User: The target is the Death-on-curing protein from Pseudomonadota: MSSWRWIRADLVYAVHEIQLARHGGLDGIRDKNAVESALARPEQLDAYGNPKPDTADLAAAYAYGFARNHGFSDGNKRTAWVIARVFLADNGLSLQFSEIDAIHTMESVANGSLEEKQLADWFRQRIV

The starting design is a 68-residue minibinder: HFTEEEKKEIRAMGINSDVVEKFVETISNLDPNASEEENIKKIAEELEKAIEEGKKKYGNATDEDLNF

Predicted complex (target, then binder):
């Protein structure tokens, strides 16, 4: 049984609603199953992962999953970052990071040049 | 040292930090009996406020700059 506060689906859908309002695009969620899958994966890693994931692994699973899973038509990089930040903050953890470094890191996740484990290491070095 | 594109990204990241704080606050105060649709609208409403406040706070930010 996990003690973490998990990301809520309604938060994810609210982020999407804002994206549609500000940038236009398709009504509703492009692939609700993809969104649900991205939400479920960090919980599955925590439940069954070996080795057991830490908060950096879980934050990276959220960010990578949303950036790569295409549940939304656009804005996945920014959505992924917000969701990972909220996960950590809601669980009482702080990030210490350079804004430029974070921008370049999320660009690397979005374009496929940074792997999930590397993203986890990036978070792990900056969680205080 | 920063290009104009980098300056835009720094402004966006600042606004995103304010948004994260607003999300955590909003989630903590949601009505536990509210429907999913009601929660989505409440969260989106508070997020809109945080974005607009951030645009004023960080100057020269536009909706194009935010990509949110």
């Amino acid at each position: 049984m996990s003690s973490w506060r998990w990301i809520r689906a309604d938060l994810v859908y609210a982020v999407h609603e804002i994206q549609l309002a500000r940038h236009g695009g398709l009504d509703g969620i492009r692939d609700k199953n993809a969104v649900e899958s991205a939400l479920a994966r960090p919980e599955q890693l925590d439940a069954y992962g070996n080795p057991k994931p830490d908060t950096a692994d879980l934050a990276a699973a959220y960010a990578y999953g949303f950036a790569r899973n295409h549940g939304f038509s656009d804005g996945n990089k920014r959505t992924a970052w917000v969701i990972a930040r909220v996960f950590l903050a809601d669980n009482g953890l702080s990030l210490q990071f350079s804004e430029i470094d974070a921008i370049h890191t999320m660009e690397s996740v979005a374009n496929g040049s940074l792997e999930e484990k590397q993203l986890a290491d990036w978070f792990r070095q900056r969680i205080v | 040292h920063f290009t104009e594109e980098e300056k835009k990204e720094i402004r966006a990241m600042g606004i995103n930090s304010d948004v994260v704080e607003k999300f955590v606050e909003t989630i903590s105060n949601l009505d536990p009996n509210a429907s999913e649709e009601e929660n989505i609208k409440k969260i989106a409403e508070e997020l809109e406020k945080a974005i607009e406040e951030g645009k004023k706070k960080y100057g020269n930010a536009t909706d194009e700059d935010l990509n949110f």

Where does it sit?

Expert: The binder's first helix lies along target W81, V82, R85 and V86 and reaches I100 and I103. Its second helix follows the target helix from D10 to R22, and its tail meets target R78. Every structure here is computed, and each verdict on binding is a prediction from the modelled interface, not a measurement.

User: The first trial is N16Y, in the first helix, where N16 only grazes target W81 and V82. Stronger binder, weaker binder or no change?

Expert: A stronger binder, by prediction. Y16 rests against target R78, W81 and V82, so the ring probably covers surface that asparagine is too small to reach. N16Y enters the working design.

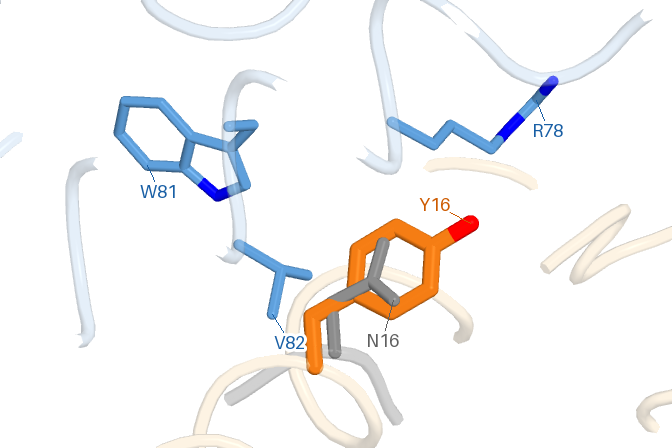
N16Y beside target R78, W81 and V82, with the old side chain gray, the new one orange and target residues blue. Here and below, any dashes link polar atoms that lie close in one sampled model; the description keeps to bonds found in a majority of the models.

User: Binder E9 touches target I103 near the like-charged E107, while binder S28 has no steady partner. Does E9M with S28R enhance affinity over the working design?

Expert: Yes, predicted affinity is enhanced, and both mutations are kept. M9 lies against target I100, I103 and H104. R28, although close to target R5, forms a salt bridge and a backbone hydrogen bond with target D90. Either replacing a repelled acid with a nonpolar chain or adding the charge pair could be responsible.

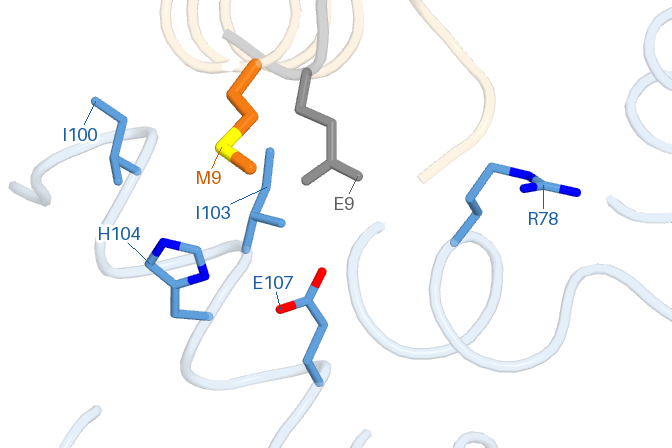
E9M with target R78, I100, I103, H104 and E107.

User: Binder M13 nestles among target W81, E99, A102 and I103, and binder E36 skims target A9, D10 and Y13. What happens with M13Q and E36V?

Expert: Predicted binding decreases sharply. Q13 keeps only target E99, V36 brushes target D10, and binder F68 loses a backbone hydrogen bond to target R78. A polar amide probably suits the largely nonpolar pocket poorly, though the two mutations are not separated here.

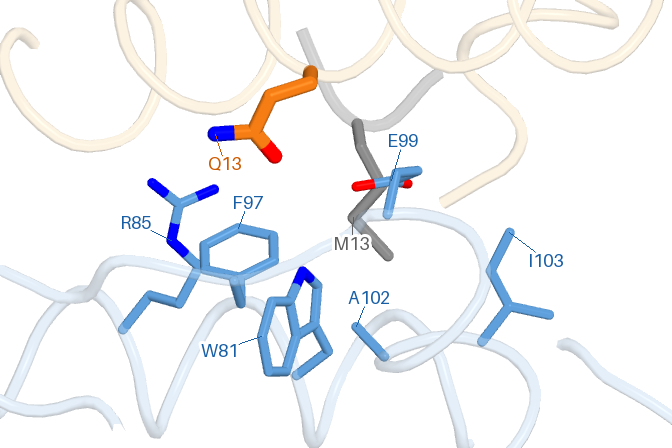
M13Q with target W81, F97, E99, A102 and I103.

User: Evaluate F23A against the working design. F23, in the first helix, presses on target L11, V15, V82 and V86.

Expert: It is predicted to outperform it by a wide margin, and F23A is carried forward. A23 makes only faint contact with target L11 and V86, so the contacts don't explain the gain. Perhaps the ring crowds this spot and a small residue lets the helix settle.

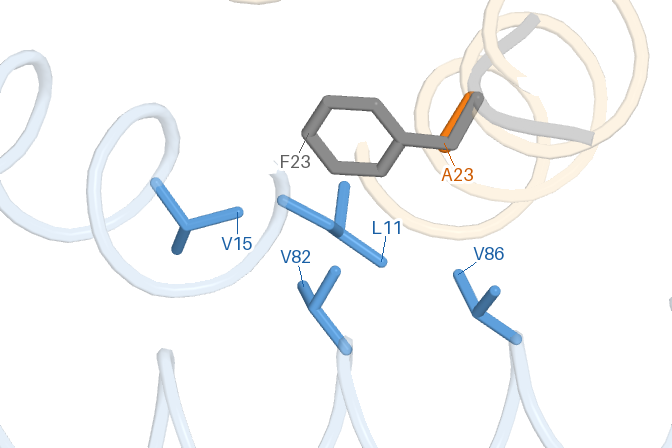
F23A with target L11, V15, V82 and V86.

User: Characterise A23G with I51T. A23 has that faint contact, and I51, in the second helix, leans on target R22.

Expert: Essentially unchanged binding is predicted, so neither is adopted. G23 has no steady contact, while T51 still meets target R22. Position 23 seems to need little side chain.

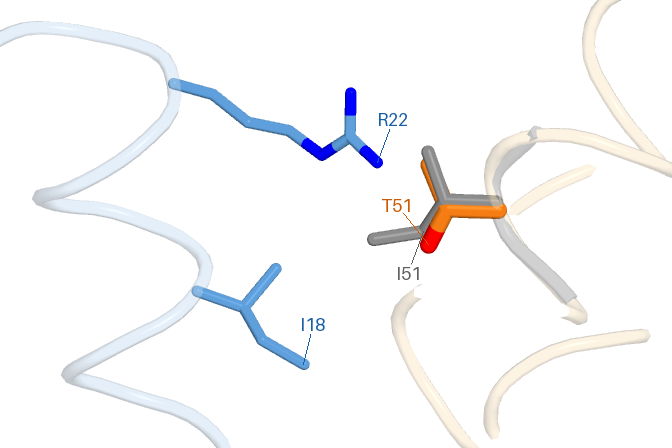
I51T with target I18 and R22.

User: Binder E36 skims the target, and binder I43 sits against target D10, L11 and A14. Is E36D with I43V stronger, weaker or no different?

Expert: No real change is predicted. D36 lies near the like-charged target D10, and V43 retains only target A14. A smaller nonpolar residue appears tolerable at 43.

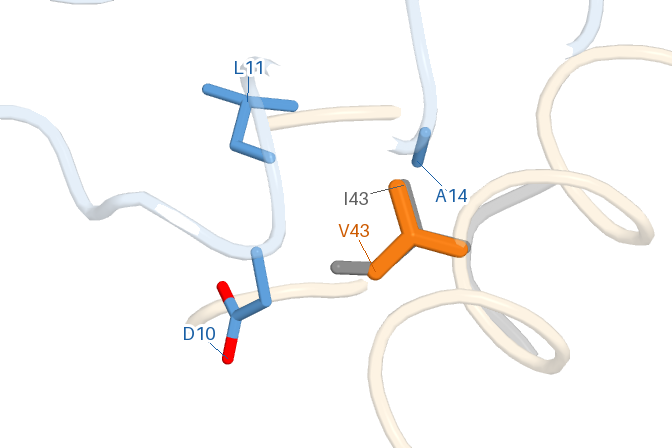
I43V with target D10, L11 and A14.

User: Binder I51 touches target R22, while N67 in the tail touches target H23 and hydrogen-bonds to R78. Do I51M and N67D enhance affinity?

Expert: No, computed affinity is comparable. M51 reaches target I18 as well as R22, and D67 forms a salt bridge with target R78, but binder E48 comes off target I18. Gains and losses may cancel.

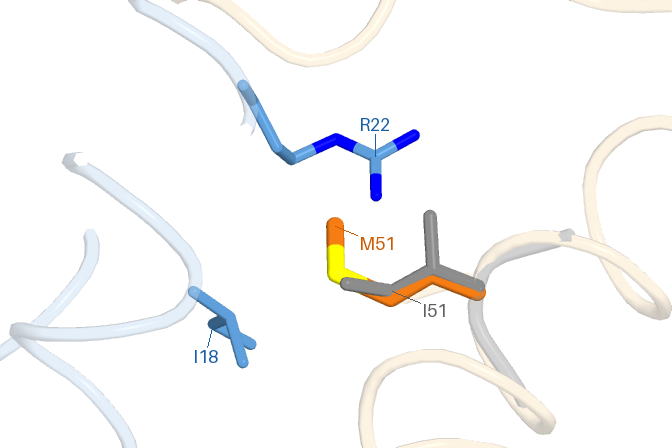
I51M with target I18 and R22.

User: What happens to binding with M13F? M13 currently contacts target W81, F97, E99, A102 and I103.

Expert: Binding decreases in the prediction. F13 touches the same residues, but binder F68 loses target W81. Being nonpolar is apparently not enough: flexible methionine may fit where a rigid ring disturbs its neighbours.

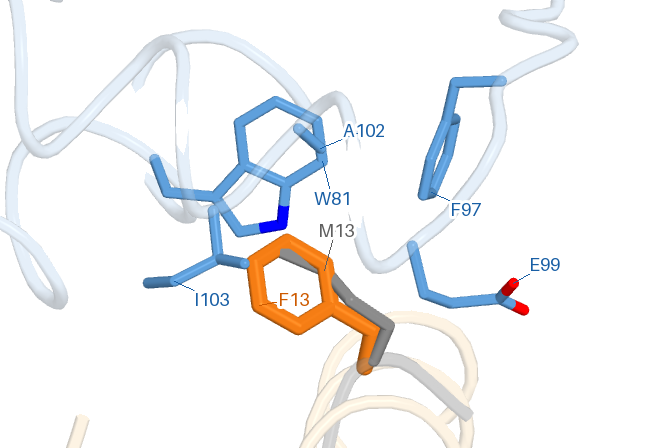
M13F with target W81, F97, E99, A102 and I103.

User: Evaluate E21R with I27L, both in the first helix. E21 has no lasting target contact, and I27 rests on target R8.

Expert: The pair is expected to match the working design. R21 also finds no partner, and L27 shifts to target L11. Binder D63 gains a backbone hydrogen bond to target H23 while binder Y16 loses target R78, possibly an even trade.

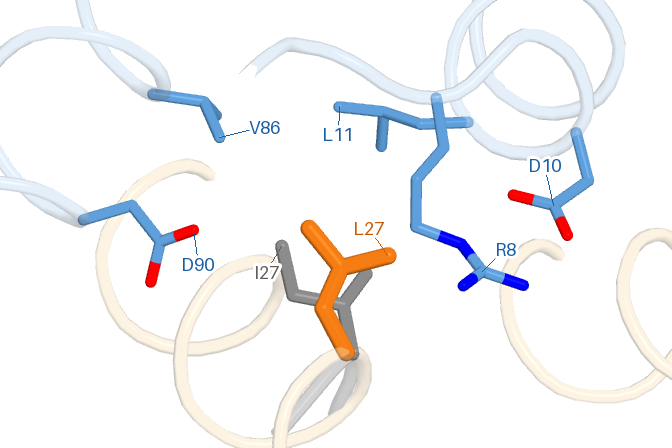
I27L with target R8, D10, L11, V86 and D90.

User: Characterise Y16D with V24Y. Y16 lies against target R78 and V82, and V24 against target A89 and D90.

Expert: Severely impaired binding is predicted. D16 forms a salt bridge with target R78 and still touches V82, and Y24 keeps valine's partners. However, binder N67 loses its hydrogen bond to target R78, and binder M9 and I10 lose target I100 and E99 respectively. Removing the ring at 16, adding bulk at 24, or both may unseat the helix.

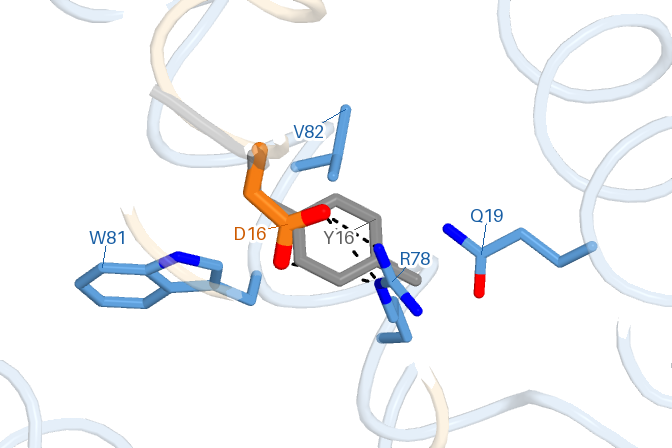
Y16D with target Q19, R78, W81 and V82.

User: F2, in the binder's opening loop, touches target I100. Is F2K stronger, weaker or the same?

Expert: About the same, as modelled. K2 holds no steady contact, which suggests that this peripheral ring contributes little.

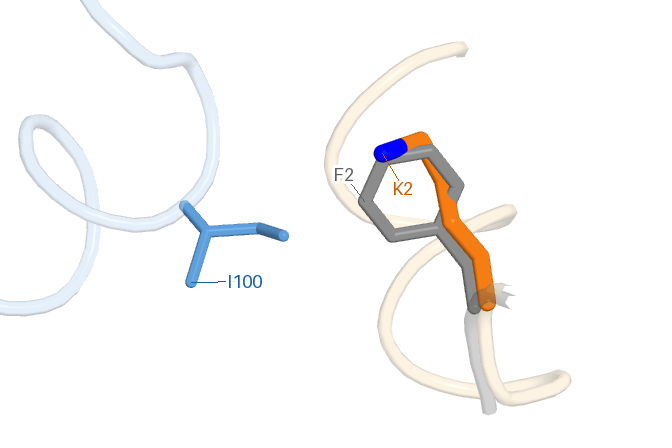
F2K with target I100.

User: Binder K55 sits near the like-charged target R22. Binder F68 lies against target K77, R78, W81 and I103, with a backbone hydrogen bond to R78. Do K55R and F68R enhance affinity?

Expert: No, predicted affinity is diminished. R55 remains beside target R22, R68 has no stable contact, and binder D63 loses its salt bridge to target R22. A positive tail end plausibly fares badly beside target K77 and R78, although K55R may contribute.

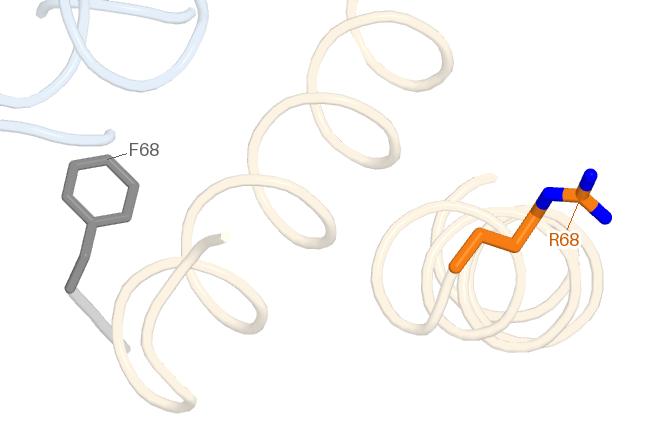
F68R, with the old binder laid onto the new pose and no target residue close enough to draw.

User: What happens with E36D alone? E36, in the second helix, only brushes target A9, D10 and Y13.

Expert: Predicted binding stays put. D36 just grazes target D10, consistent with a position at the rim of the interface.

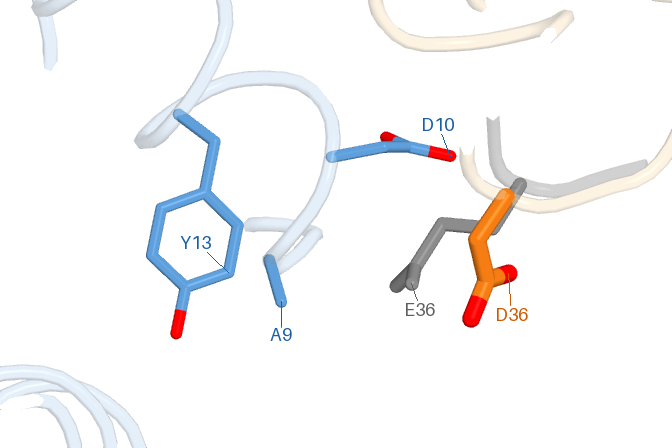
E36D with target A9, D10 and Y13.

User: Evaluate V20W. V20, midway along the first helix, tucks against target V82, R85 and V86.

Expert: It is predicted to fall far below the working design. W20 touches target R85 and A89 but loses V82 and V86, and binder F68 leaves target W81. Tryptophan is probably too large for the space valine fills.

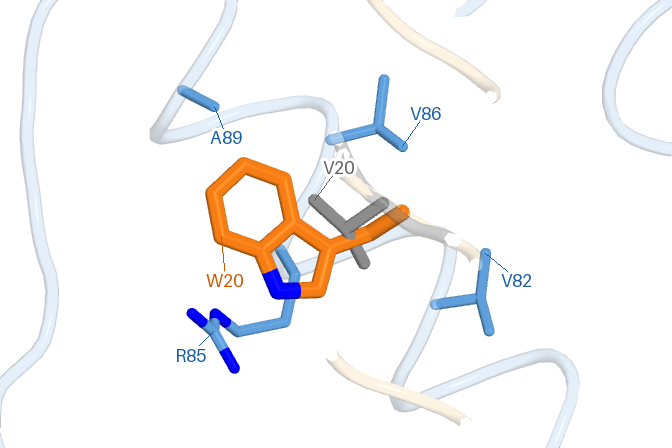
V20W with target V82, R85, V86 and A89.

User: Characterise L66Q with F68R in the tail. L66 hardly reaches target R78, while F68 spans target K77, R78, W81 and I103.

Expert: Greatly impaired binding is predicted. Neither new residue holds on to the target, and binder D63 and N67 lose target R22 and H23 respectively. Both trials containing F68R lose ground, suggesting that the ring anchors the tail, though neither tests it alone.

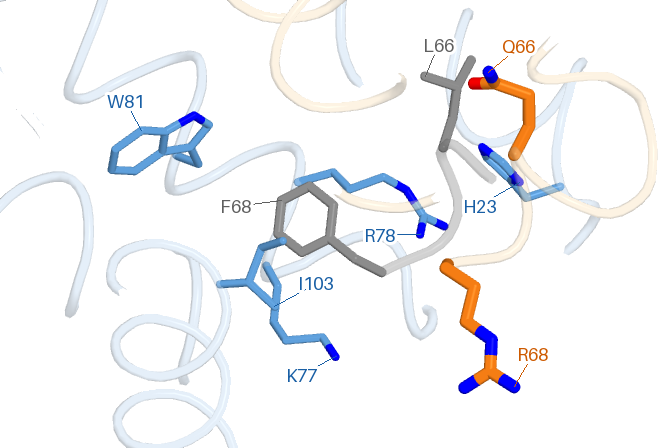
F68R and L66Q with target H23, K77, R78, W81 and I103.

User: Binder E48 touches target I18 and forms a salt bridge with R22. Does E48L give a stronger binder, a weaker one or no change?

Expert: No appreciable change is predicted. L48 keeps target I18 without the salt bridge, and binder I51, E52 and K55 also part from target R22. These charge pairs may be worth little, or relief of the K55 repulsion may offset their loss.

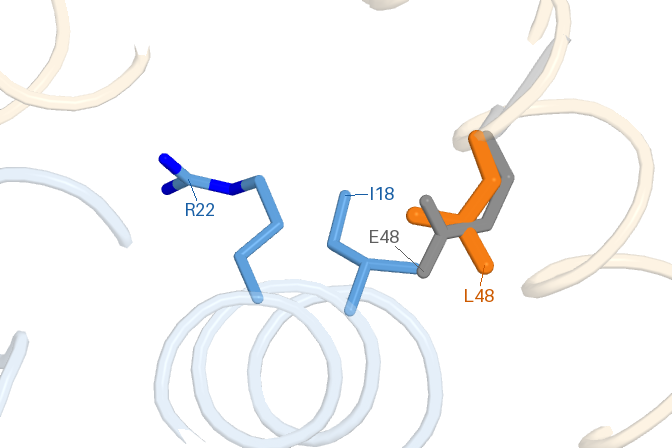
E48L with target I18 and R22.

User: I10, in the first helix, contacts target E99. Does I10F enhance affinity?

Expert: No, modelled affinity is comparable. F10 adds target I100, but binder F2 loses that residue and binder M13 loses target A102. The ring seems merely to redistribute contact.

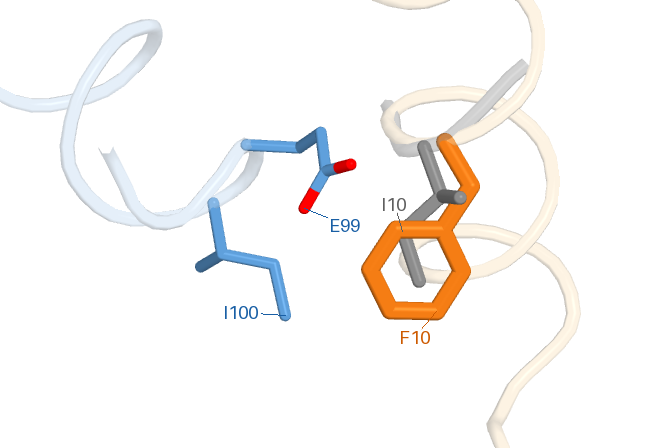
I10F with target E99 and I100.

User: What happens with I43K? I43 rests on target D10, L11 and A14.

Expert: Binding is expected to decrease. K43 forms a salt bridge with target D10 and keeps L11 but leaves A14, while binder N39 loses its hydrogen bond to target D10. The new charge pair probably fails to repay the lost nonpolar fit and displaced bond.

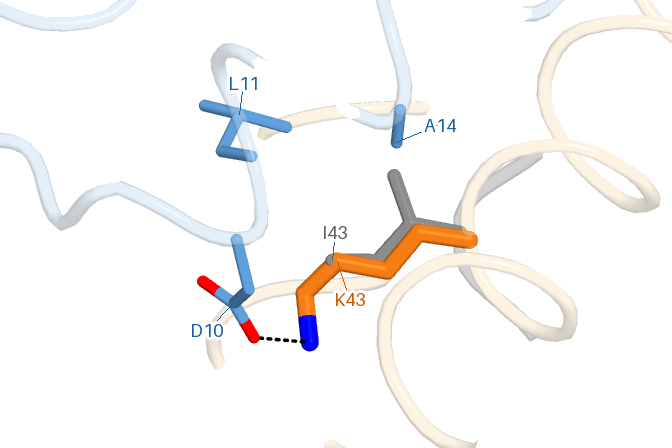
I43K with target D10, L11 and A14.

User: Evaluate E48Q with F68Y. E48 meets target I18 and R22, and F68 meets target K77, R78, W81 and I103.

Expert: The pair is predicted to underperform the working design. Q48 loses the salt bridge and scarcely reaches target I18. Y68 keeps target R78 and I103 but loses K77 and W81. Since E48L gives up the same salt bridge without evident cost, the added hydroxyl is a reasonable suspect, but E48Q cannot be cleared.

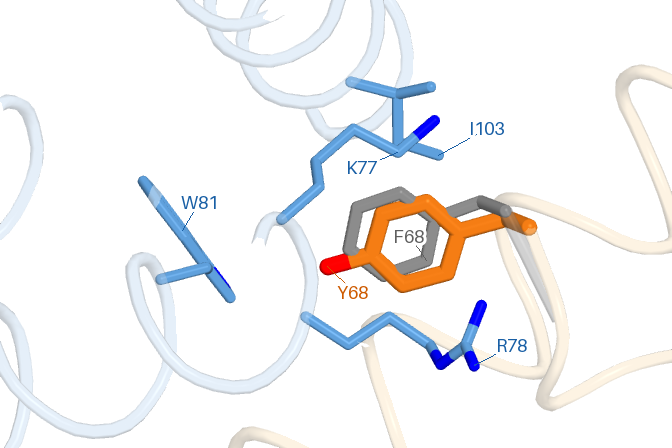
F68Y with target K77, R78, W81 and I103.

User: Which design is best overall?

Expert: The working design with E9M, N16Y, F23A and S28R. It is predicted to bind far better than the start, with a confidently modelled interface.

Its sequence is: HFTEEEKKMIRAMGIYSDVVEKAVETIRNLDPNASEEENIKKIAEELEKAIEEGKKKYGNATDEDLNF

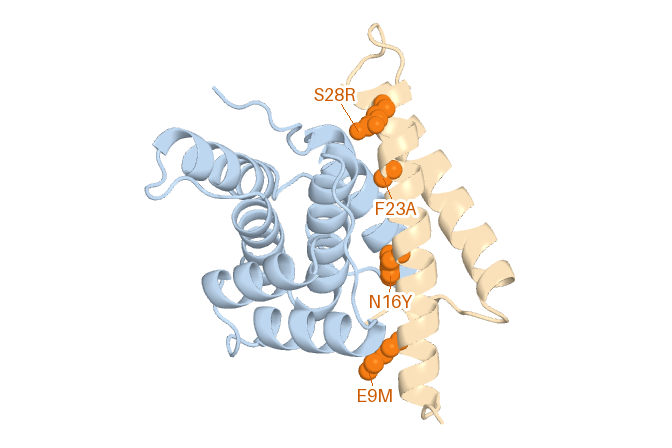
The final complex, with the target pale blue, the binder pale orange and the side chains from E9M, N16Y, F23A and S28R as orange spheres.

User: What does this target want from a binder?

Expert: The predictions favor a first helix with carefully sized side chains: flexible methionine at 13 beside target W81 and I103, tyrosine at 16 over target R78 and V82, compact valine at 20, and a very small residue at 23. They also favor M9 near target I100 together with R28 near target D90, tested only as a pair. Beyond that helix, they prefer a modest nonpolar residue at 43 and, judging from paired mutations, phenylalanine at 68.

Binder positions 2, 10, 21, 27, 36, 51 and 67 tolerate at least some substitution, and 48 accepts leucine. The predictions argue against large rings at 13, 20 and 23 and lysine at 43, and less directly against glutamine at 13, arginine or tyrosine at 68, and Y16D combined with V24Y. On this target, a new salt bridge appears to be a poor exchange for a well-fitted nonpolar contact.